Client: The target is a Rep family protein from Eubacterium, possibly just one domain of it; Rep proteins typically start DNA replication. The binder is a 70-residue minibinder. What does the site look like?

Target: MKKSKNSKAKGQPSKSRLLCMLLYPGDNQAHKNALDTLYKYYQTLTVCHDKDTYLYDETDEDGNIIHSAGELKKPHYHVLVQFRNPRYISGVAKELGVEEHLIQKCNSFDSYVIYMTHRDEPMKYQYELKDLKGTLIDRALRVLEVPETNEEKFFNIQNWIISHPNAQYKDLGEYVSTYGYFSFFMRYQSYFKEVFYERKCSNKYDYVERSKKS
Starting binder: MFDLDRLERRFGPDPAFRRLFEEFKRSYRALEATIDPDSPRFRWAALSLFRLFRFLVSEARRARRARRRR

Co-folded model of the target and the binder:
Amino acid sequence: MKKSKNSKAKGQPSKSRLLCMLLYPGDNQAHKNALDTLYKYYQTLTVCHDKDTYLYDETDEDGNIIHSAGELKKPHYHVLVQFRNPRYISGVAKELGVEEHLIQKCNSFDSYVIYMTHRDEPMKYQYELKDLKGTLIDRALRVLEVPETNEEKFFNIQNWIISHPNAQYKDLGEYVSTYGYFSFFMRYQSYFKEVFYERKCSNKYDYVERSKKS
Amino acid sequence: MFDLDRLERRFGPDPAFRRLFEEFKRSYRALEATIDPDSPRFRWAALSLFRLFRFLVSEARRARRARRRR
């Protein structure tokens, strides 16, 4: 995630609904402005890594120590953003006024949350749910506390359809993308489309009957 | 609407279906807590949840048969 191995594909830009980036808002006003824009207009998840340390001495080419083990790293923000429609990295970089190389395609929301918190690296400082900010917090909670089974994903999507009687199919698409269910949803899309269509028919009858009940 | 105790007796003991039933039960109880049980919306939602449960039980049976053929 923090480094892409697919540099050969840079000449063929791709779109993504899920991007991640590294920002330094304490030192860079453009990054501060970008962060504010992301919070205001987009579904985001951020963590400020202000307690990271160097795990071992780092040296320059001459062998001089430039960072000692235990030294505090420069504070930085890991940012995850979910778009309604696929976006080019270059377009997002231009919109935000951020260096394009700081933005990467995010292949897995769950994996990036694990990365943001260092759950997979026990020797590093462990960031917790209370350190995360943004509108995607509830989804991050599911990643950090209880891994979802396929059964849970199925029922969660079903329950969402039930609890959103006026939603458009596009809104369901946004939900499954935001909550990391997209691949699972696509595997069973025929089933969920049928349920969603039936919901519309039931909602129509329920609306008529609610009017009569009063 | 559903006799959850009867369903639990049928599906709860079998490890292949126990998790599915627990998810159904959780969803059904959440439905009871949030939607008027006398409404047509509740009836549709409850039947839709049960249909999902039956579908997943069928999928689990298919997977069990495939595993045994190996």
């Amino acid at each position: 995630m923090k480094k892409s191995k697919n540099s050969k594909a840079k000449g063929q830009p791709s779109k993504s609904r899920l991007l991640c980036m590294l920002l330094y808002p304490g030192d860079n006003q453009a990054h501060k402005n970008a962060l504010d824009t992301l919070y205001k207009y987009y579904q985001t998840l951020t963590v400020c890594h202000d307690k990271d340390t160097y795990l071992y001495d780092e040296t320059d080419e001459d062998g001089n120590i430039i960072h000692s083990a235990g030294e505090l790293k420069k504070p930085h923000y890991h940012v995850l953003v979910q778009f309604r429609n696929p976006r080019y990295i270059s377009g997002v970089a231009k919109e935000l006024g951020v260096e394009e190389h700081l933005i990467q395609k995010c292949n897995s929301f769950d994996s990036y949350v694990i990365y943001m918190t260092h759950r997979d690296e026990p020797m590093k400082y462990q960031y917790e749910l209370k350190d995360l900010k943004g509108t995607l917090i509830d989804r991050a909670l599911r990643v950090l506390e209880v891994p979802e089974t396929n059964e849970e994903k199925f029922f969660n999507i079903q329950n969402w359809i039930i609890s959103h009687p006026n939603a458009q199919y596009k809104d369901l698409g946004e939900y499954v993308s935001t909550y990391g269910y997209f691949s699972f949803f696509m595997r069973y899309q025929s089933y969920f489309k049928e349920v969603f269509y039936e919901r519309k028919c039931s909602n129509k009858y329920d609306y008529v009957e609610r009017s009569k009940k009063s | 609407m559903f006799d959850l105790d009867r369903l639990e007796r049928r599906f709860g003991p079998d490890p292949a279906f126990r998790r599915l039933f627990e998810e159904f039960k959780r969803s059904y109880r959440a439905l009871e807590a949030t939607i008027d049980p006398d409404s047509p919306r509740f009836r549709w939602a409850a039947l839709s949840l049960f249909r999902l449960f039956r579908f997943l039980v069928s999928e689990a049976r298919r997977a069990r048969r495939a595993r045994r053929r190996r």

Consultant: The site is mostly helical. Its greasy centre includes the target's Phe154, Phe155, Ile162 and Tyr191. Acidic residues, among them Glu151, Glu152 and Glu198, sit around it, with polar ones such as Gln158, Asn159 and Ser202. The starting binder covers this surface with its helices 2 and 3. Everything here, structures and outcomes alike, is computed at the binding interface from predicted models, not measured.

Client: Trial 1 puts histidine in place of Arg19, proline in place of Ser27 and valine in place of Leu52. What happens?

Consultant: The trio is predicted to be harmful, so the starting design stays the best design so far. There, on helix 2, Arg19 forms a salt bridge with the target's Glu151 and Ser27 hydrogen-bonds to Asn159. On helix 3, Leu52 packs against Phe154, Phe155, Gln158 and Tyr191, and its backbone hydrogen-bonds to Tyr191. The variant has no reliable predicted placement, so its new contacts can't be read. Proline fits poorly inside a helix, which may contribute, but the three mutations aren't separated.

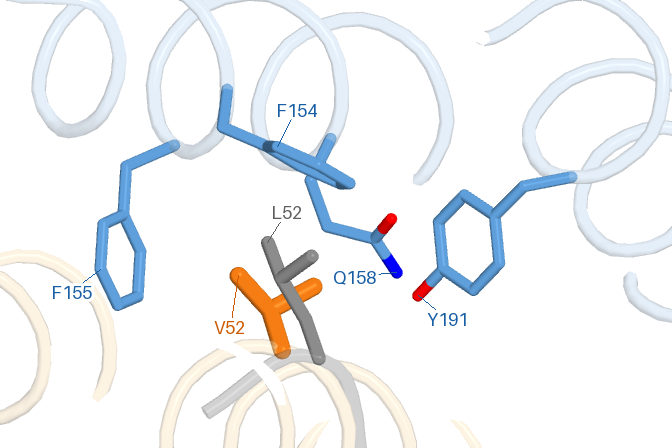
Valine in place of Leu52, with the old side chain gray, the new one orange and the target's Phe154, Phe155, Gln158 and Tyr191 blue. Each close-up shows one of several predicted models, with close polar atoms joined by dashes; the text follows the consensus of the predictions, so the two can differ.

Client: Trial 2 returns to the starting design, with arginine in place of Phe55 on helix 3. How does that fare?

Consultant: It ranks lower and is not kept. Phe55 packs on the target's Phe154 and Tyr188, two aromatic residues. Arginine brings charge and no ring, so lost aromatic packing is a likely reason in this pose. The model doesn't place the variant dependably enough to show what arginine touches instead.

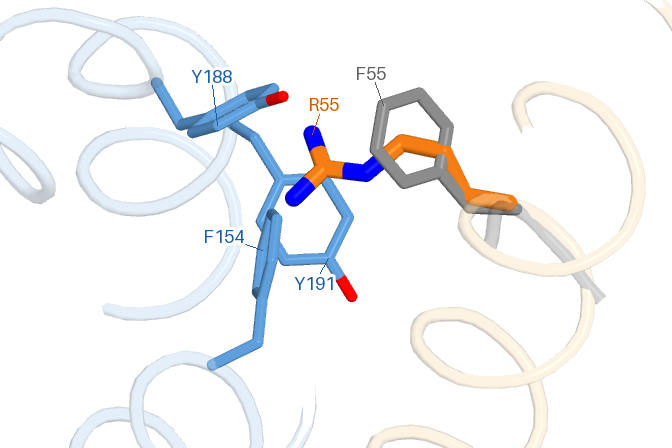
Arginine in place of Phe55, laid onto the earlier design's pose, near the target's Phe154, Tyr188 and Tyr191.

Client: Trial 3 tests tyrosine in place of Leu49, again on the starting design. What does it do?

Consultant: The mutation is predicted to diminish binding, and leucine stays. Leu49, on helix 3, packs on the target's Phe155 and Ile162. Tyrosine is bulkier, and may not fit the space this pose leaves. That remains a guess, because the variant's own pose is uncertain.

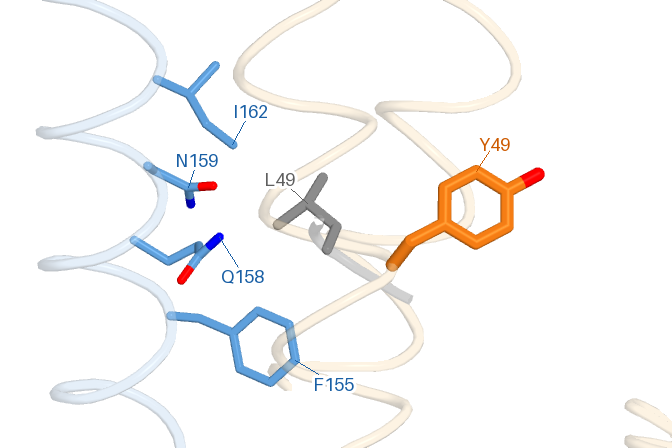
Tyrosine in place of Leu49, laid onto the earlier design's pose, near the target's Phe155, Gln158, Asn159 and Ile162.

Client: Trial 4 places phenylalanine in place of Ser48, also on helix 3 of the starting design. Better or worse?

Consultant: Worse: the modelled interaction gets weaker, and serine is retained. The side chain of Ser48 hydrogen-bonds to the target's Gln158. Phenylalanine's side chain can't form that bond, which probably counts against it. No trustworthy new contacts are available.

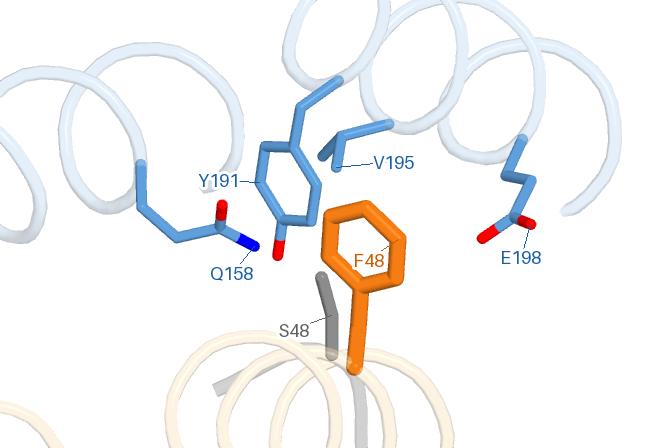
Phenylalanine in place of Ser48, laid onto the earlier design's pose, near the target's Gln158, Tyr191, Val195 and Glu198.

Client: Trial 5 combines glutamate in place of Leu20, serine in place of Arg26 and serine in place of Trp44, on the same starting design. What is the result?

Consultant: The combination is predicted to destabilize the complex, so none of it is carried forward. Leu20 packs on the target's Glu151, while Arg26 only grazes Phe155, Asn156 and Asn159. Trp44, on helix 3, covers much more: Ile162, Glu198, Arg199 and Ser202. Serine is far too small to replace that surface, a plausible cause, though the trial can't divide the blame. The variant's pose is unclear.

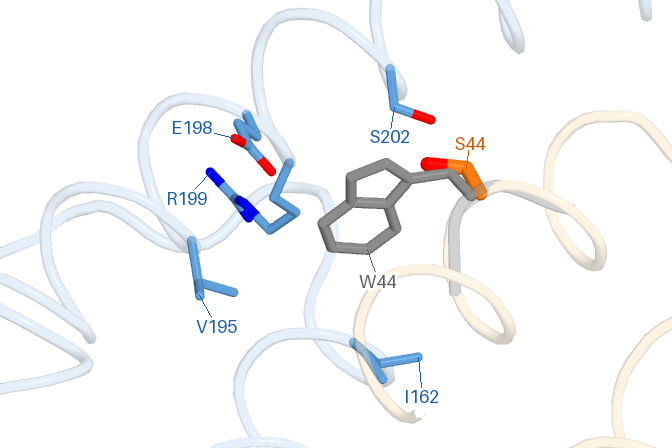
Serine in place of Trp44, laid onto the earlier design's pose, near the target's Ile162, Val195, Glu198, Arg199 and Ser202.

Client: Trial 6, still from the starting design, has isoleucine in place of Leu20, leucine in place of Glu23 and glycine in place of Leu56. What do the predictions say?

Consultant: This set ranks lower, and the starting design holds. Leu20 packs on the target's Glu151. Glu23 packs on Phe155 but sits near Glu152, which has the same negative charge. Leu56, on helix 3, packs on Phe154 and Phe155; glycine has no side chain to do so, which may explain part of the loss. With no dependable pose, the separate effect of leucine at position 23 stays open.

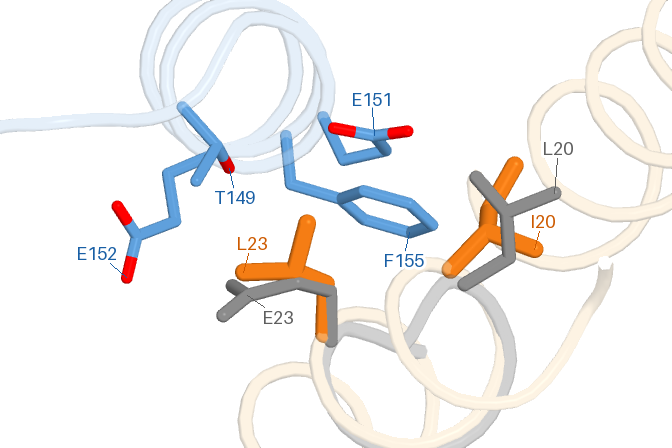
Leucine in place of Glu23 and isoleucine in place of Leu20, laid onto the earlier design's pose, near the target's Thr149, Glu151, Glu152 and Phe155.

Client: Trial 7 makes valine in place of Leu20, alanine in place of Glu23 and phenylalanine in place of Leu52, from the starting design. Does that help?

Consultant: No, the three together are predicted to be harmful and are dropped. They alter the contacts of Leu20 with the target's Glu151, of Glu23 with Phe155, and of Leu52 with Phe154, Phe155, Gln158 and Tyr191. Phenylalanine may be too large for the space leucine fills at position 52. The model gives no firm pose to check this, and no mutation is isolated.

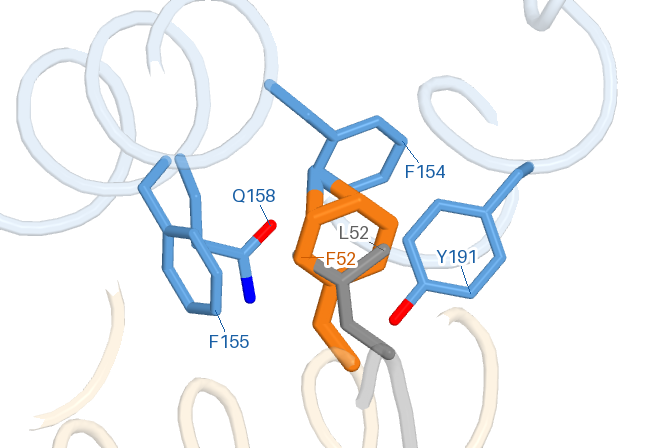
Phenylalanine in place of Leu52, near the target's Phe154, Phe155, Gln158 and Tyr191.

Client: Trial 8 stays on helix 2 of the starting design: methionine in place of Arg19, isoleucine in place of Glu23 and leucine in place of Phe24. What follows?

Consultant: The modelled interaction gets weaker, and the starting design remains in place. Arg19's salt bridge with the target's Glu151 needs a positive charge, which methionine lacks; that is one likely cost. Glu23 and Phe24 both pack on Phe155, and their replacements can't be judged separately. Again, the new contacts are not resolved.

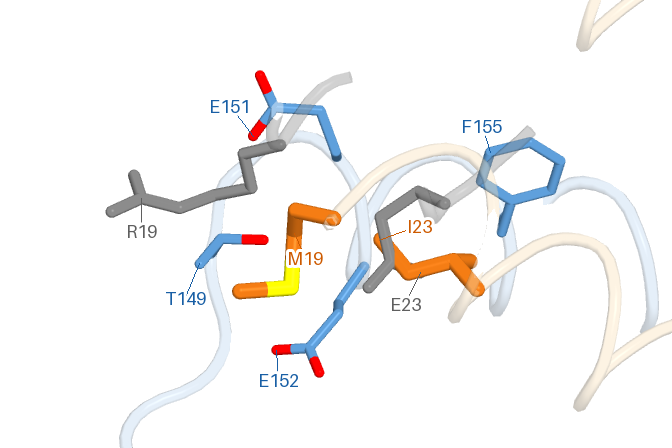
Isoleucine in place of Glu23 and methionine in place of Arg19, near the target's Thr149, Glu151, Glu152 and Phe155.

Client: Trial 9 changes three helix 3 positions of the starting design: alanine in place of Pro40, tyrosine in place of Arg41 and tyrosine in place of Leu49. How does it rank?

Consultant: Far higher. All three mutations are carried forward, giving a new best design so far. The binder shifts on the target. Position 40 moves from packing on Glu209 to packing on Asp206. Arg41's side chain bonds to the backbone of Ile162, and Tyr41's does too, while also packing on Arg199, Ser202, Asn203 and Tyr207. Arg41's packing on Pro165 and its backbone bond to Asp206 disappear. Tyr49 still packs on Phe155 and Ile162, and adds packing and a hydrogen bond with Asn159.

Elsewhere, Thr34 and Asp36 gain backbone-to-backbone bonds with the target's Arg210 and Val208, and Ile35 packs on Tyr207. Tyrosine's mix of ring and hydroxyl plausibly suits this partly polar surface, but the gain belongs to the trio.

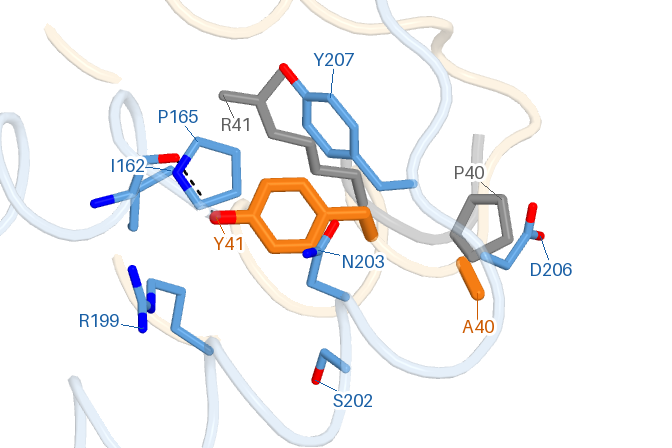
Tyrosine in place of Arg41 and alanine in place of Pro40, near the target's Ile162, Pro165, Arg199, Ser202, Asn203, Asp206 and Tyr207.

Client: Trial 10 builds on that design, with proline in place of Phe24, glutamate in place of Asp36 and phenylalanine in place of Tyr41. What is the effect?

Consultant: The set ranks far lower, so the trial 9 design stands. Phe24 packs on the target's Phe155. Asp36, in a loop, packs on Val208 and bonds to it backbone to backbone. Tyr41 bonds to the backbone of Ile162 through its side chain; phenylalanine has no hydroxyl for this, a probable contributor. The variant's pose is unreliable, and the three effects can't be untangled.

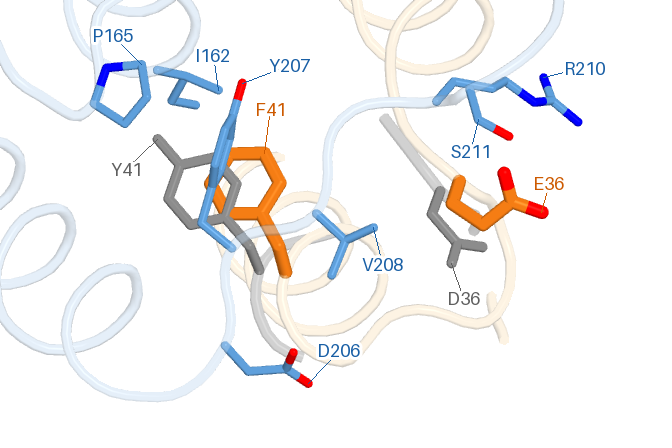
Phenylalanine in place of Tyr41 and glutamate in place of Asp36, laid onto the earlier design's pose, near the target's Ile162, Pro165, Asp206, Tyr207, Val208, Arg210 and Ser211.

Client: Trial 11 tries arginine in place of Phe55 again, now on the trial 9 design. What changes?

Consultant: Very little: the mutation is predicted to be harmless, and without a gain it isn't adopted. In this pose Phe55 packs only on the target's Phe154, so it may have less to lose than in trial 2. Arg55 packs on Tyr191 instead. The model also loses the backbone bonds of Thr34 and Asp36 and Ala40's contact with Asp206; the contacts don't explain why that costs so little.

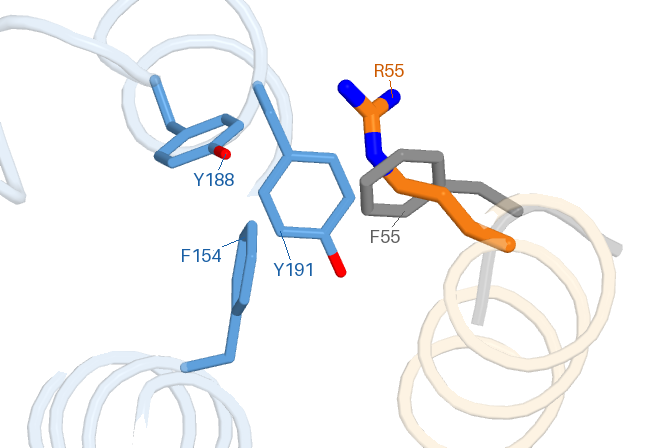
Arginine in place of Phe55, near the target's Phe154, Tyr188 and Tyr191.

Client: Trial 12 makes one mutation to the trial 9 design: glutamate in place of Tyr41. What is its outcome?

Consultant: It is predicted to diminish binding by a large margin, and tyrosine stays. Being alone, this mutation carries the whole effect. Tyr41 packs on the target's Arg199, Ser202, Asn203 and Tyr207 and bonds to the backbone of Ile162. Glutamate has no aromatic ring to cover that surface, which likely matters. Its actual contacts are not confidently modelled.

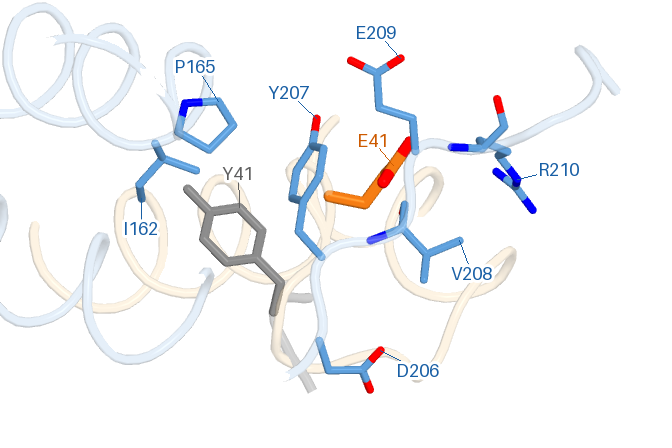
Glutamate in place of Tyr41, laid onto the earlier design's pose, near the target's Ile162, Pro165, Asp206, Tyr207, Val208, Glu209 and Arg210.

Client: Trial 13 puts histidine in place of Phe17 on helix 2 of the trial 9 design. Does it matter?

Consultant: Hardly; it ranks about level, and phenylalanine is kept. Neither residue makes a lasting contact with the target, which fits the flat result.

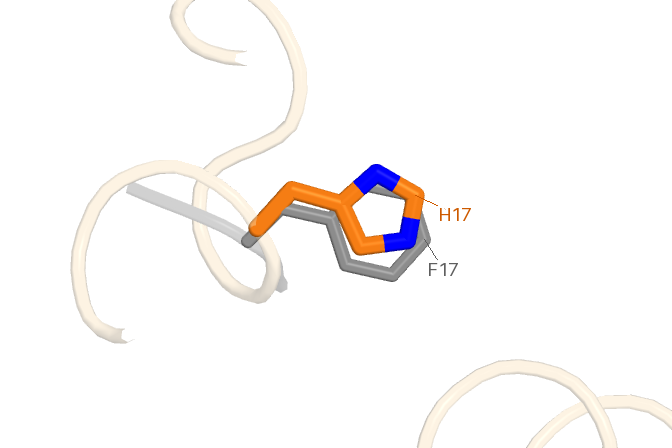
Histidine in place of Phe17, with the old binder laid onto the new pose and no target residue close enough to be drawn.

Client: Trial 14 joins proline in place of Glu32, phenylalanine in place of Tyr49 and arginine in place of Phe55, on the trial 9 design. Where does that land?

Consultant: Far lower, so nothing is kept. Glu32, on helix 2, uses its backbone to bond to the target's Arg210. Tyr49 packs on Phe155, Asn159 and Ile162 and hydrogen-bonds to Asn159; phenylalanine has no hydroxyl for that bond, a possible cost. Arginine at position 55 is about neutral alone in trial 11, so suspicion falls on the other two or on the combination. The pose is too uncertain to say more.

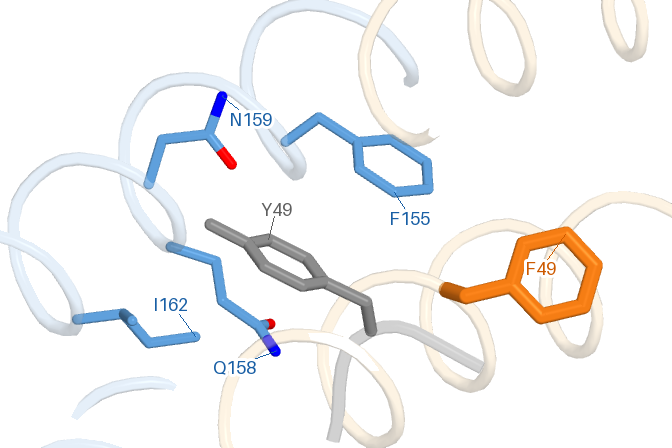
Phenylalanine in place of Tyr49, laid onto the earlier design's pose, near the target's Phe155, Gln158, Asn159 and Ile162.

Client: Trial 15 tests leucine in place of Glu23 by itself on the trial 9 design. What do the predictions give?

Consultant: The mutation is predicted to boost binding, and it is carried forward as part of a new best design so far. Glu23 packs on the target's Phe155 with its charge close to that of Glu152. Leu23 packs on Glu151, Glu152 and Phe155, and Arg19 gains a salt bridge with Glu152. Removing the clash of like charges is the likely benefit. It outweighs some losses: the backbone bonds of Thr34 and Asp36, and Tyr41's packing on Tyr207.

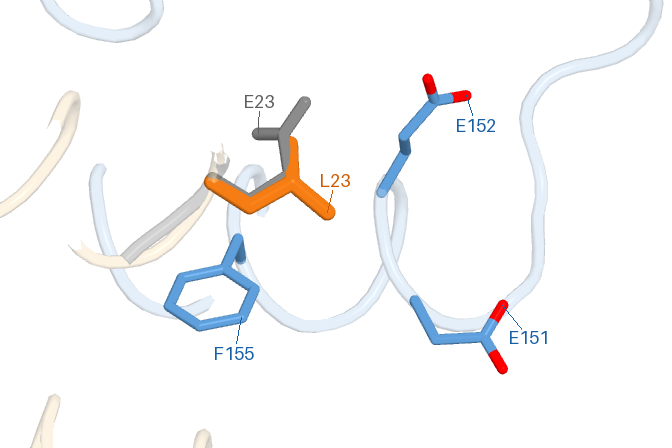
Leucine in place of Glu23, with the old binder laid onto the new pose, near the target's Glu151, Glu152 and Phe155.

Client: Trial 16 starts from the trial 15 design, with leucine in place of Phe11, glycine in place of Asp38 and glutamate in place of Arg64. What comes of it?

Consultant: No real change: the set is predicted to be harmless, and the trial 15 design stays. None of the three positions has a steady contact with the target before or after, which fits. Ser27 gains packing on Phe155, without a visible benefit in rank.

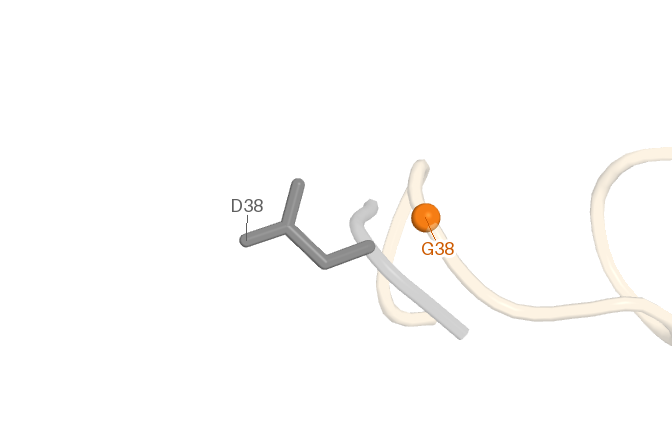
Glycine in place of Asp38, with no target residue close enough to be drawn.

Client: Which design comes out on top?

Consultant: The trial 15 design, which ranks far higher than the start. It carries Leu23, Ala40, Tyr41 and Tyr49.

Best design: MFDLDRLERRFGPDPAFRRLFELFKRSYRALEATIDPDSAYFRWAALSYFRLFRFLVSEARRARRARRRR

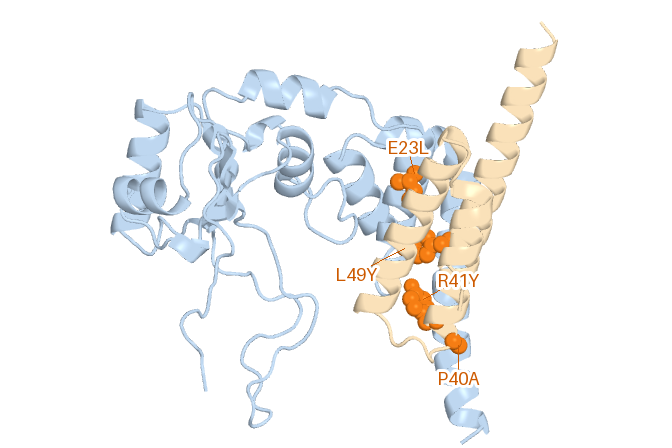
The whole complex, with the target pale blue, the binder pale orange and the side chains that differ from the start shown as orange spheres.

Client: So what does this target want from a binder?

Consultant: The predictions favor tyrosine at position 41, packing on the target's Arg199 and Asn203 and bonding to the backbone of Ile162. Glutamate there is strongly disfavored; phenylalanine fails only within a group. Tyrosine at 49 suits Phe155, Asn159 and Ile162, but only in the shifted pose: alone on the starting design it ranks lower.

Near Glu151 and Glu152, they favor leucine at 23 in the improved design and a positive charge at 19. Avoid adding negative charge here. Greasy side chains at 20, 24, 52 and 56 cover the Phe154 and Phe155 area, and Trp44 spans Ile162 to Ser202. Changes at these positions, and at 19, lower the rank only in groups, so their separate worth is unproven. Ser48 is better supported, since phenylalanine there does harm alone.

Proline within helix 2 is best avoided, though it too is tested only in groups. Position 55 tolerates arginine in the improved pose, and positions 11, 17, 38 and 64, away from the target, seem to offer little to gain.